# Fitting a minibinder to FlgN

The surface this binder covers is a long stretch of helices on the bacterial flagellin biosynthesis protein FlgN, where hydrophobic side chains lie among charged ones. The binder has 80 residues and meets it with two helices.

Target sequence: MAWEITMENNIDVYVSALHTSLHEKWELMQNLLKLTQEQEQILSKGEMEPDDFDALIQKKSVLLDRMGELDKGFQNLFDRIGTSLKEKKQQYKEQIQEMQELIRKITSCGVKLEALEKKNKNAFQTFTAQKHKEIHDFRVSNRTAVSYYKNMANQHQEGQSYFLDKKK

Starting binder: QSNIGSAISFNRYLLKRAKKLEERLDEIKKKFISQDKIFVVLFVKLFNLIVDLYGDSAGKKLFKKLVKDYKERKKILLLE

Predicted structure:
């Protein structure tokens, strides 16, 4: 429907579509941040359940796919009307200002997202390091316990063997 | 069968799952960074319209603010 309109009407429709695309990108960025905050909550509890964490990764992947389609569509729209919009910038001053504000909001959300992604990566690496340490500590504890019981058994067996040999 | 053996096996299972999850997180991060580069190009194109519209003083102030925010994002991304 929108792309069948005349060139003059197309400019108004294209500007509206650009604004809508930016608003949708901002909403997807907020959703991506929300899912990343949910991953933070899982990691902060110290009990990383792999299936719950994986489900959040899947949801983030879907959002990124949708963001990719929006960016491609935005690029296509801007390529069609960028020159016309530049020539008519005074006519669309308010819409350009609104799009600038959306870009600022998207960028600000990106700062928060990337900071949290770094925090979660560090927490994830701490989790794996702790699991490696637990395996090591279990192996050391088991080796120590076996050595202790082996030494006690040798001392007891030596004494008990001496006693049993006399009986026989 | 022992409690120690079962704990080691479970932790090894968790480590294998964590390795796969970390790989998937890295794929998502690379995808986001790639999409962010595309968005930056589109952002600059739109921002050039804003500079032309508002003139040098107002446009430069807005541009400096946005560049500052973008540099903060890159600083966070580049910190290990």
């Amino acid at each position: 429907m929108a792309w069948e309109i005349t060139m003059e009407n197309n400019i108004d429709v294209y500007v509206s579509a650009l604004h809508t695309s930016l608003h949708e990108k901002w909403e997807l960025m907020q959703n991506l941040l929300k899912l990343t905050q949910e991953q933070e909550q899982i990691l902060s509890k110290g009990e990383m359940e792999p299936d719950d964490f994986d489900a959040l990764i899947q949801k983030k992947s879907v959002l990124l796919d949708r963001m990719g389609e929006l960016d491609k569509g935005f690029q296509n729209l801007f390529d069609r009307i960028g020159t016309s919009l530049k020539e008519k910038k005074q006519q669309y001053k308010e819409q350009i200002q609104e799009m600038q504000e959306l870009i600022r909001k998207i960028t600000s959300c990106g700062v928060k997202l990337e900071a949290l992604e770094k925090k979660n990566k560090n927490a994830f690496q701490t989790f794996t390091a702790q699991k490696h340490k637990e395996i090591h500590d279990f192996r050391v504890s088991n080796r120590t316990a076996v050595s202790y019981y082996k030494n006690m058994a040798n001392q007891h067996q030596e004494g008990q063997s001496y006693f049993l040999d006399k009986k026989k | 069968q022992s409690n120690i053996g079962s704990a080691i096996s479970f932790n090894r299972y968790l480590l294998k799952r964590a390795k796969k999850l970390e790989e998937r997180l890295d794929e998502i991060k690379k995808k986001f960074i790639s999409q962010d580069k595309i968005f930056v190009v589109l952002f600059v194109k739109l921002f050039n319209l804003i500079v032309d519209l508002y003139g040098d003083s107002a446009g430069k102030k807005l541009f400096k603010k946005l560049v500052k925010d973008y540099k903060e994002r890159k600083k966070i991304l580049l910190l290990e």

Structures and changes in binding alike are predicted here, not measured. Each round mutates the baseline, the best design so far. Mutated residues always belong to the binder, and the partners they touch belong to the target.

## Round 1: Ile8Asp/Leu66Tyr/Leu77Asn

What happens when three aliphatic residues become more polar?

Prediction: The mutations are harmless, and the baseline stays. Early in the first helix, Asp8 still touches target Phe138. On the second, Asn77 stays beside Glu114, while Tyr66 loses Arg104. These positions seem tolerant.

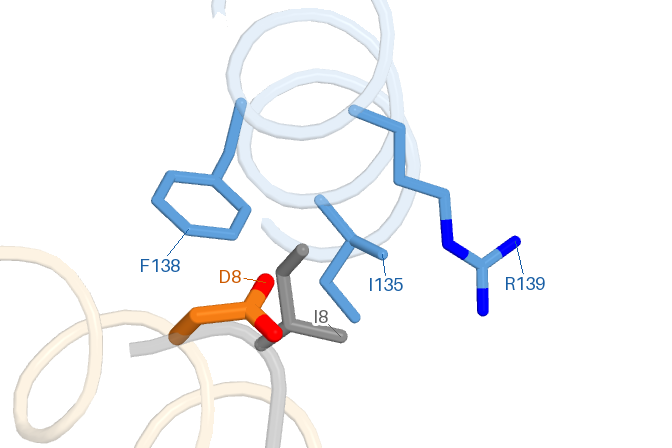
Ile8Asp near Ile135, Phe138 and Arg139, with the old side chain gray, the new one orange and target residues blue. Only one of the repeated predictions is pictured each time, with dashes for its possible hydrogen bonds; the discussion ignores those that don't recur across predictions.

## Round 2: Leu15Val/Glu22Ile/Phe32Asp

How does the first helix take a relocated negative charge and a shorter leucine substitute?

Prediction: The set is very harmful, leaving no reliable binding arrangement, and is dropped. Leu15 had rested against target Thr128, Lys131 and His132, while Glu22 only grazed the surface. Phe32 lay among Met29, Leu64 and Leu113, near Glu114. Burying aspartate there is a plausible cause, though it is not tested alone.

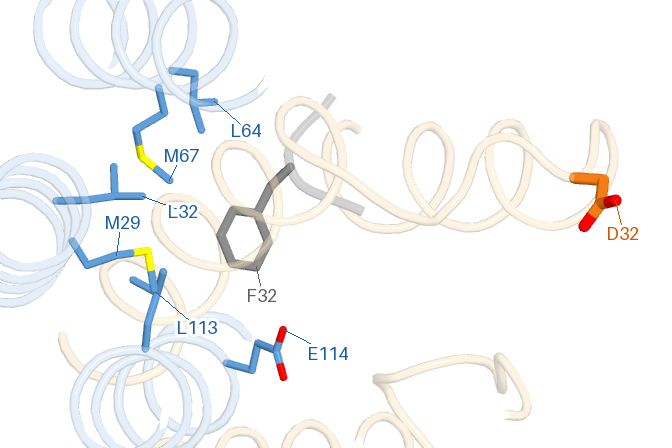
Phe32Asp, overlaid on the earlier arrangement, near target Met29, Leu64, Leu113 and Glu114.

## Round 3: Ile8Leu/Phe39Asn/Lys45Leu/Leu79Val

What comes of exchanging a ring for an amide and a lysine for leucine?

Prediction: The modelled interaction gets weaker, so the baseline stays. Mid-helix, Asn39 hydrogen-bonds to target Lys25 but gives up Ile103 and Ile106, probably a poor exchange. Leu45 keeps Phe78 without the salt bridge to Asp79. Leu8 adds Ile135, and Val79, in the binder's tail, remains peripheral.

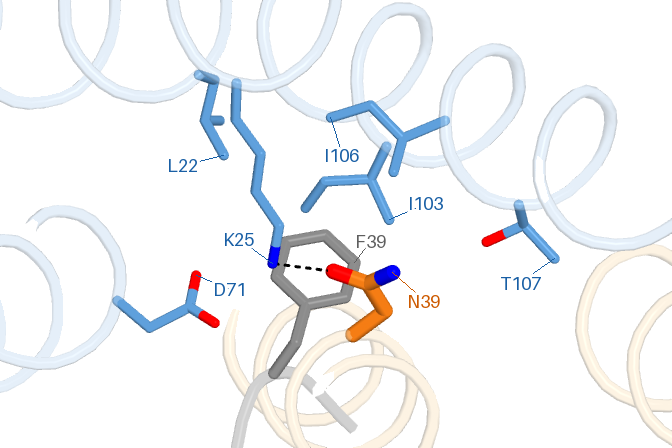
Phe39Asn near target Lys25, Ile103 and Ile106.

## Round 4: Ala7Leu/Ala18Arg/Leu53Met

What if two alanines grow and a leucine becomes methionine?

Prediction: This is expected to hurt greatly and is set aside. Leu7 keeps target Phe138, and Met53 loses Gln90. Arg18 reaches beyond Phe124 to Thr128, while binder Leu15 loses Thr128 and Lys131 and binder Leu21 loses Ile57. The long, charged arginine may crowd its neighbors.

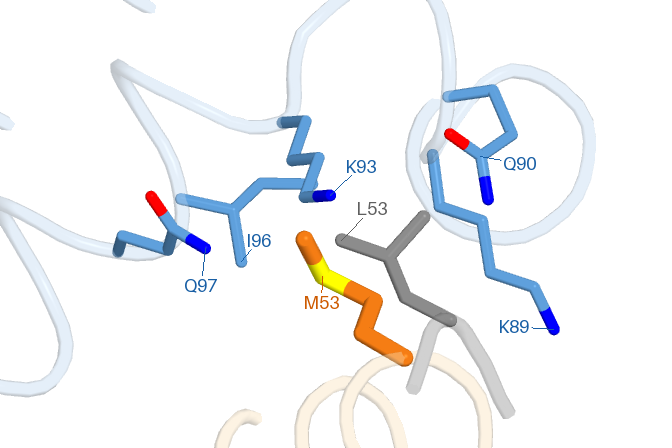
Leu53Met near target Lys89, Gln90, Lys93 and Ile96.

## Round 5: Asn11Phe/Arg12Ile/Gln35Phe/Leu77Asn

How does the binder respond to a more hydrophobic first helix?

Prediction: The modelled interaction gets much weaker, with no trustworthy placement, and the baseline stands. Phenylalanines cannot make the hydrogen bonds that Asn11 made to target Glu134 and Gln35 to the Leu64 backbone. Removing Arg12's like charge near Arg139 does not rescue the set. Leu77Asn was tolerated earlier, so suspicion falls on the others.

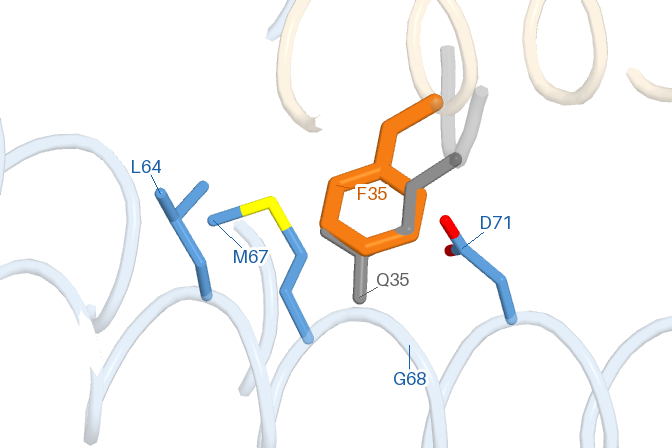
Gln35Phe near target Leu64, Met67, Gly68 and Asp71.

## Round 6: Gln35Asn/Leu46Phe/Phe47Thr

What follows from shortening an amide and shifting a ring by one position?

Prediction: The mutations are helpful, and all enter the baseline. Asn35 keeps the hydrogen bond to the target's Leu64 backbone. Phe46 adds Met99 to its partners Phe78 and Ile103, perhaps filling this hydrophobic patch better. Thr47 grazes Gln100, replacing a ring with no stable partner.

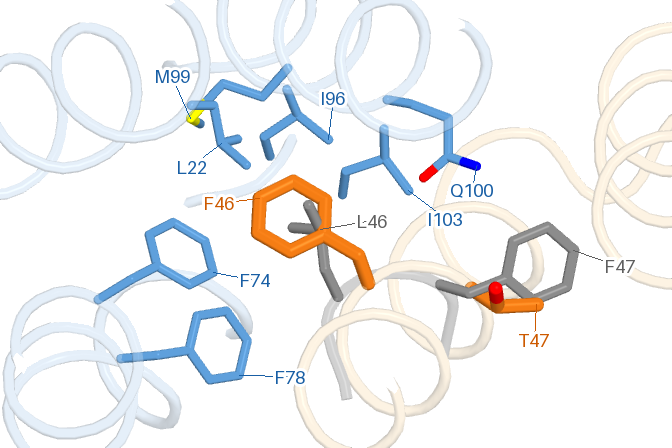
Leu46Phe/Phe47Thr near target Phe78, Met99, Gln100 and Ile103.

## Round 7: Phe46Tyr/Tyr54Thr/Asp69Glu

What does a hydroxyl on the new ring do, alongside two other changes?

Prediction: The set is harmful and is dropped. The binder sits differently, with Tyr46 now against target Lys25, Asp71, Phe74 and Ile106. Its hydroxyl may suit the former hydrophobic site poorly. Thr54 loses the hydrogen bond to Gln97, and Glu69 loses its light contacts.

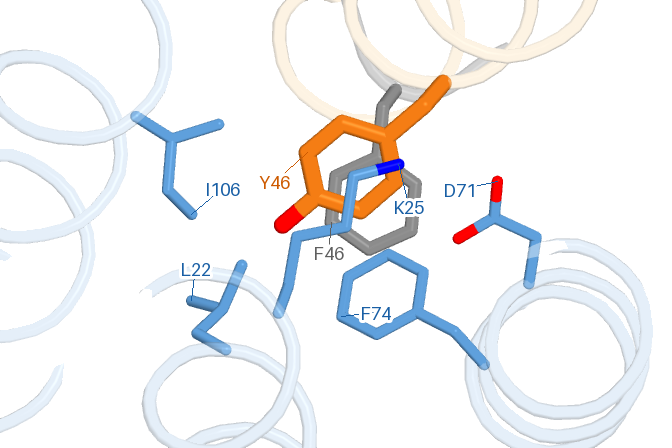
Phe46Tyr, with the old binder overlaid on the new arrangement, near target Lys25, Asp71, Phe74 and Ile106.

## Round 8: Arg24Trp/Leu42Phe/Lys65Arg

How do two extra rings on the first helix fare?

Prediction: Modelled binding is about unchanged, and the baseline stays. Phe42 extends from target Phe74 and Phe78 to Leu18, Leu22 and Ile103. Trp24 forfeits the salt bridge to Asp54, and Arg65 remains a like charge beside Arg104. Gains and losses may cancel.

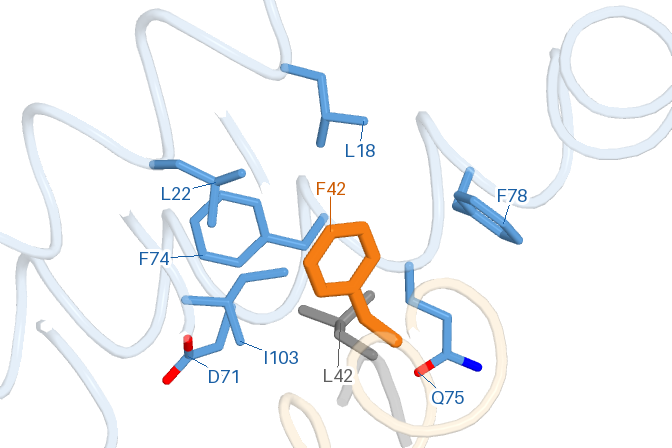
Leu42Phe near target Leu18, Leu22, Phe74, Phe78 and Ile103.

## Round 9: Ile4Tyr/Ile8Leu/Ile28Val/Tyr70Gln

What happens when three isoleucines and a tyrosine are replaced?

Prediction: The changes are harmless but are not kept. Near the binder's tip, Tyr4 holds target Phe138 and Leu8 holds Ile135. The shorter Val28 loses Ile57 but keeps Leu64, and Gln70 still only brushes Thr107. Modest reshaping seems acceptable here.

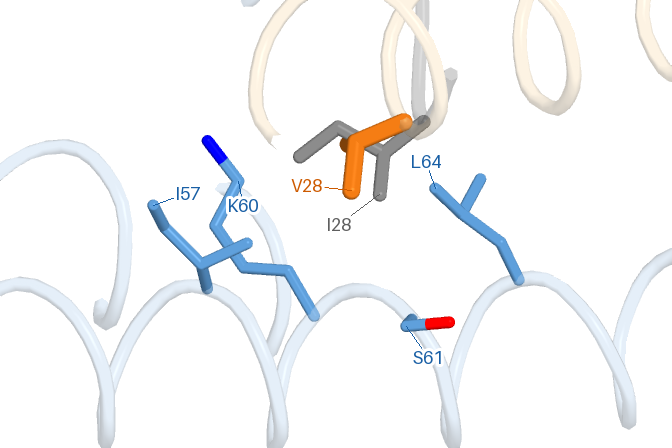
Ile28Val near target Ile57, Lys60, Ser61 and Leu64.

## Round 10: Leu15Arg/Leu21Pro/Leu25Thr

What is the effect of replacing a stripe of leucines?

Prediction: This is expected to hurt, so the leucines stay. Arg15 has no lasting partner. Leu21 spanned target Met48, Pro50, Phe53, Ile57 and Phe124, but Pro21 retains only Phe124 and may distort the helix. Thr25 loses Phe53 and Phe124, further thinning the hydrophobic face.

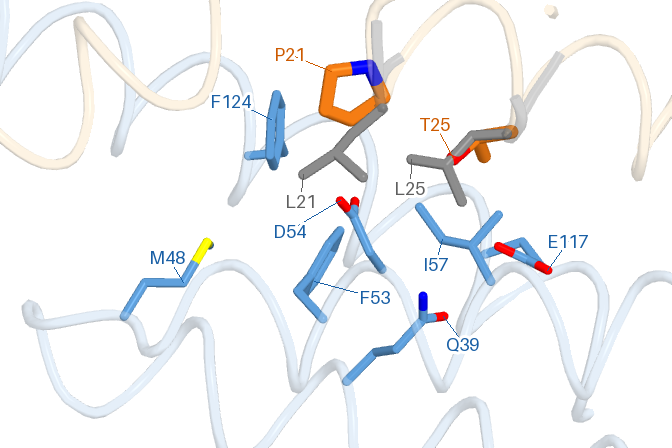
Leu21Pro/Leu25Thr near target Met48, Phe53, Ile57 and Phe124.

## Round 11: Phe32Tyr/Phe43Tyr/Asp69Met

What if two rings gain hydroxyls and an acid becomes methionine?

Prediction: The modelled interaction holds level, as does the baseline. Tyr32 keeps target Leu64 and Leu113 and hydrogen-bonds to Glu117, so a hydroxyl apparently finds a partner here. Tyr43 settles against Ile103 and Met69 against Thr107, without net benefit.

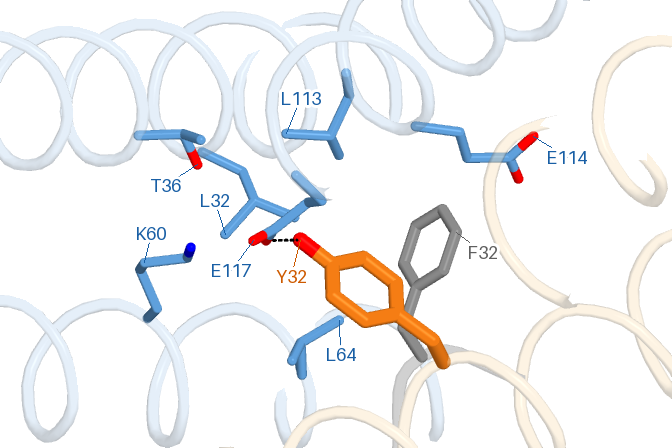
Phe32Tyr near target Leu64, Leu113 and Glu117.

## Round 12: Leu14Tyr/Ala18Leu/Arg73Ser

What comes of enlarging the first helix while trimming the second?

Prediction: Little change is expected, and nothing carries forward. Tyr14 adds a hydrogen bond to the target's Met48 backbone. Leu18 spreads from Phe124 to Phe127, Thr128 and Lys131, so this position can take some bulk. Ser73 loses the salt bridge to Glu114, possibly offsetting those gains.

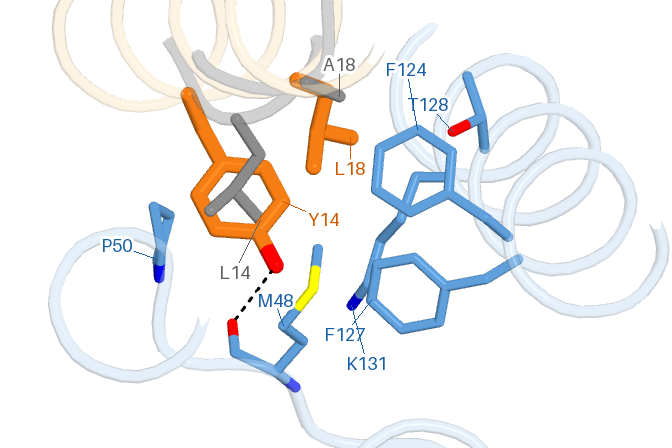
Leu14Tyr/Ala18Leu near target Met48, Pro50, Phe124 and Phe127.

## Round 13: Arg24Trp/Leu42Arg/Lys45Val/Asp52Tyr

How does the first helix handle rearranged charges?

Prediction: The set is very harmful, yields no dependable complex, and is dropped. Positions 24 and 45 can no longer pair with target Asp54 and Asp79, while Asp52 had only grazed Lys89. Trp24 was tolerated before, making Arg42 a likelier cause: it puts a charge where leucine met Phe74 and Phe78.

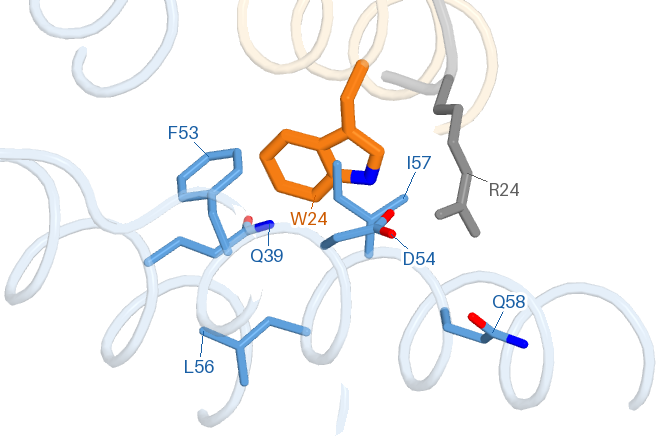
Arg24Trp, overlaid on the earlier arrangement, near target Asp54, Ile57 and Gln58.

## Round 14: Asn11Met/Leu42Trp/Tyr54Leu

What about tryptophan at position 42, with two polar groups removed elsewhere?

Prediction: The mutations are harmless, and the baseline stays. Trp42 adds target Leu22 and Ile103, so there seems to be room for a large ring. Met11 loses the hydrogen bond to Glu134 but gains Phe138, and Leu54 loses the one to Gln97. Neither bond appears essential.

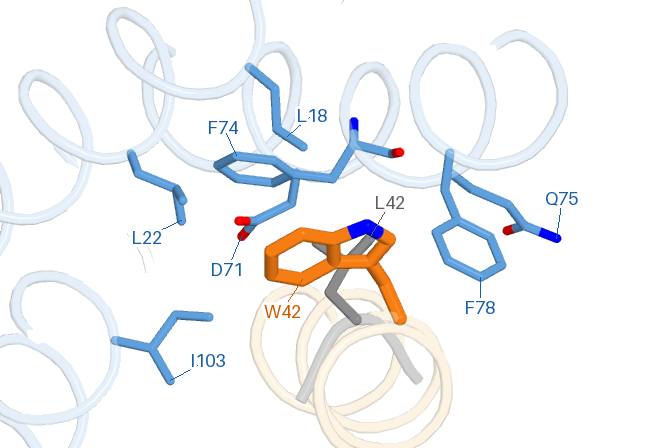
Leu42Trp near target Leu22, Phe74, Phe78 and Ile103.

## Round 15: Arg24Phe/Lys45Pro/Leu49Gln

What do phenylalanine, proline and glutamine bring to the long helix?

Prediction: The modelled interaction gets far weaker, and the set is rejected. The binder shifts. Phe24 lies against target Pro50, Asp51 and Asp54 without a salt bridge, Pro45 loses Phe78 and Asp79, and Gln49 leaves Leu85 and Ile96 for Phe78. Proline lacks a backbone hydrogen-bond donor and may disrupt the helix.

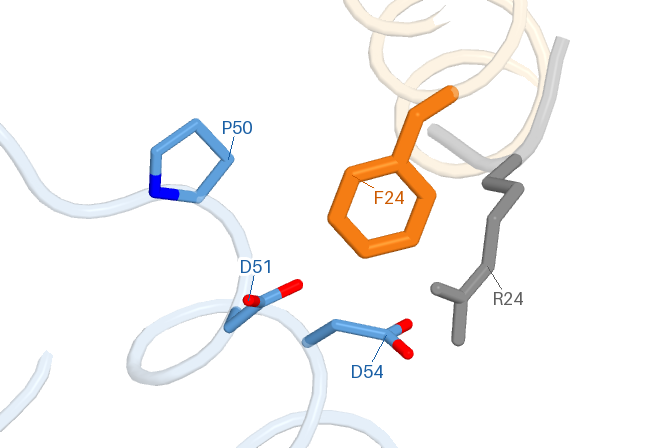
Arg24Phe, with the old binder overlaid on the new arrangement, near target Pro50, Asp51 and Asp54.

## Round 16: Asn3Phe/Leu25Met/Ile28Val/Leu42Phe

How do two familiar mutations behave in new company?

Prediction: They are expected to help as a group, and all four join the baseline. Phe42 again reaches target Leu18, Leu22 and Ile103, this time with binder Arg24 retained. Met25 adds Lys121 while keeping Phe53, Ile57 and Phe124. Val28 loses Ile57, and Phe3 has no stable partner. Fuller hydrophobic packing is a likely explanation, but no single mutation can be credited.

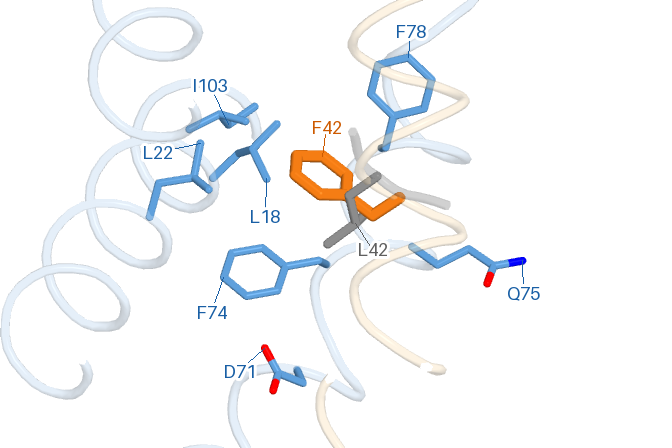
Leu42Phe near target Leu18, Leu22, Phe74, Phe78 and Ile103.

## Round 17: Ile8Ser/Leu15Thr/Phe42Tyr/Leu62Glu

What happens when four hydrophobic residues gain polar groups?

Prediction: The set is harmful, so the baseline stands. Tyr42 hydrogen-bonds to target Gln75 and Asp79 but leaves Leu18, Leu22 and Ile103. Thr15 trades its packing for a hydrogen bond to His132, Ser8 loses Phe138, and Glu62 forms a salt bridge with Arg104. The new polar bonds apparently fail to repay the lost packing.

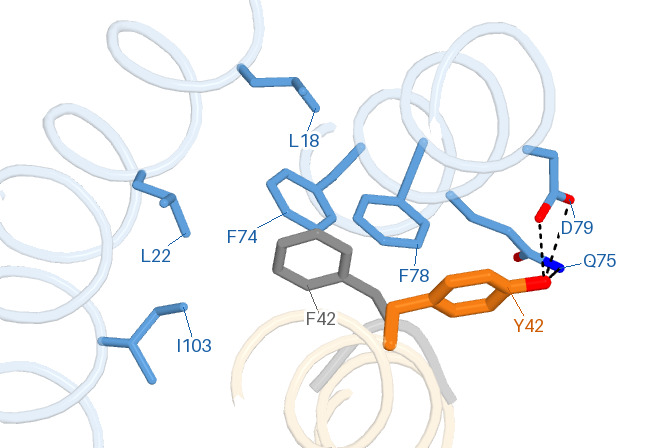
Phe42Tyr near target Phe74, Gln75, Phe78 and Asp79.

## Round 18: Phe32Ile/Asp52Glu/Leu62Phe

What if the first helix loses a ring and the second gains one?

Prediction: The modelled interaction gets stronger, and all three mutations are kept. Ile32 retains target Leu64 and Leu113 and touches Glu117, giving up Met29, Leu32 and Glu114. Phe62 adds Ile103 to Gln100, while Glu52 stays peripheral. Binder Leu66 and Asp69 also gain contacts with Thr107 and the Ser108 backbone, so the second helix may be better seated.

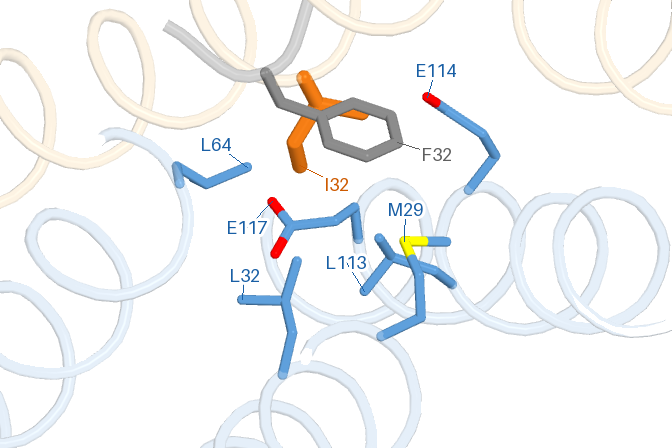
Phe32Ile near target Leu64, Leu113 and Glu117.

## What FlgN asks of a binder

The best design combines rounds 6, 16 and 18. Its interface is modelled with confidence, and its predicted binding is far better than the starting binder's.

Final binder: QSFIGSAISFNRYLLKRAKKLEERMDEVKKKIISNDKIFVVFFVKFTNLIVELYGDSAGKKFFKKLVKDYKERKKILLLE

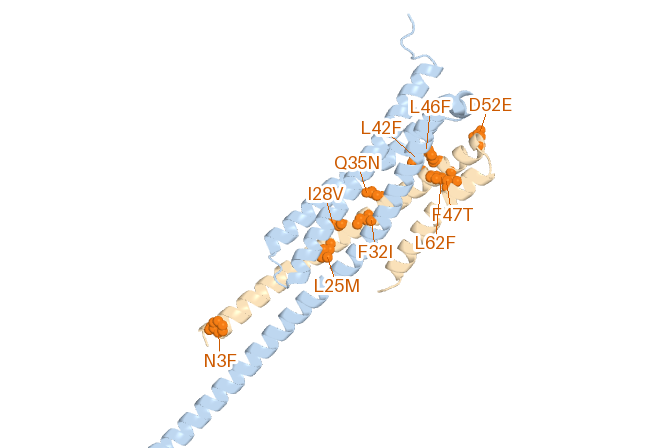
The whole final complex, with the target pale blue, the binder pale orange and side chains that differ from the start as orange spheres.

The predictions favor an unbroken hydrophobic face along the first helix. Binder Leu15 lies against target Thr128, Lys131 and His132, and Leu21 and Met25 cover Phe53, Ile57 and Phe124. Position 32 suits isoleucine or an aromatic ring against Leu64 and Leu113. Phenylalanines at 39, 42, 46 and 62 surround target Ile103, with the nearby Phe74 and Phe78 completing the patch.

Polar residues supplement that face. The best design pairs binder Arg17, Arg24, Lys31 and Arg73 with target Asp51, Asp54, Asp65 and Glu114, and keeps an amide at 35 for the Leu64 backbone. Positions 4, 8, 66 and 77 appear more forgiving.

The predictions disfavor sets that put proline within the long helix, charges at 15, 18, 32 or 42, or polar groups at 39, 42 or 46. Because mutations always came in groups, each of these lessons is an inference.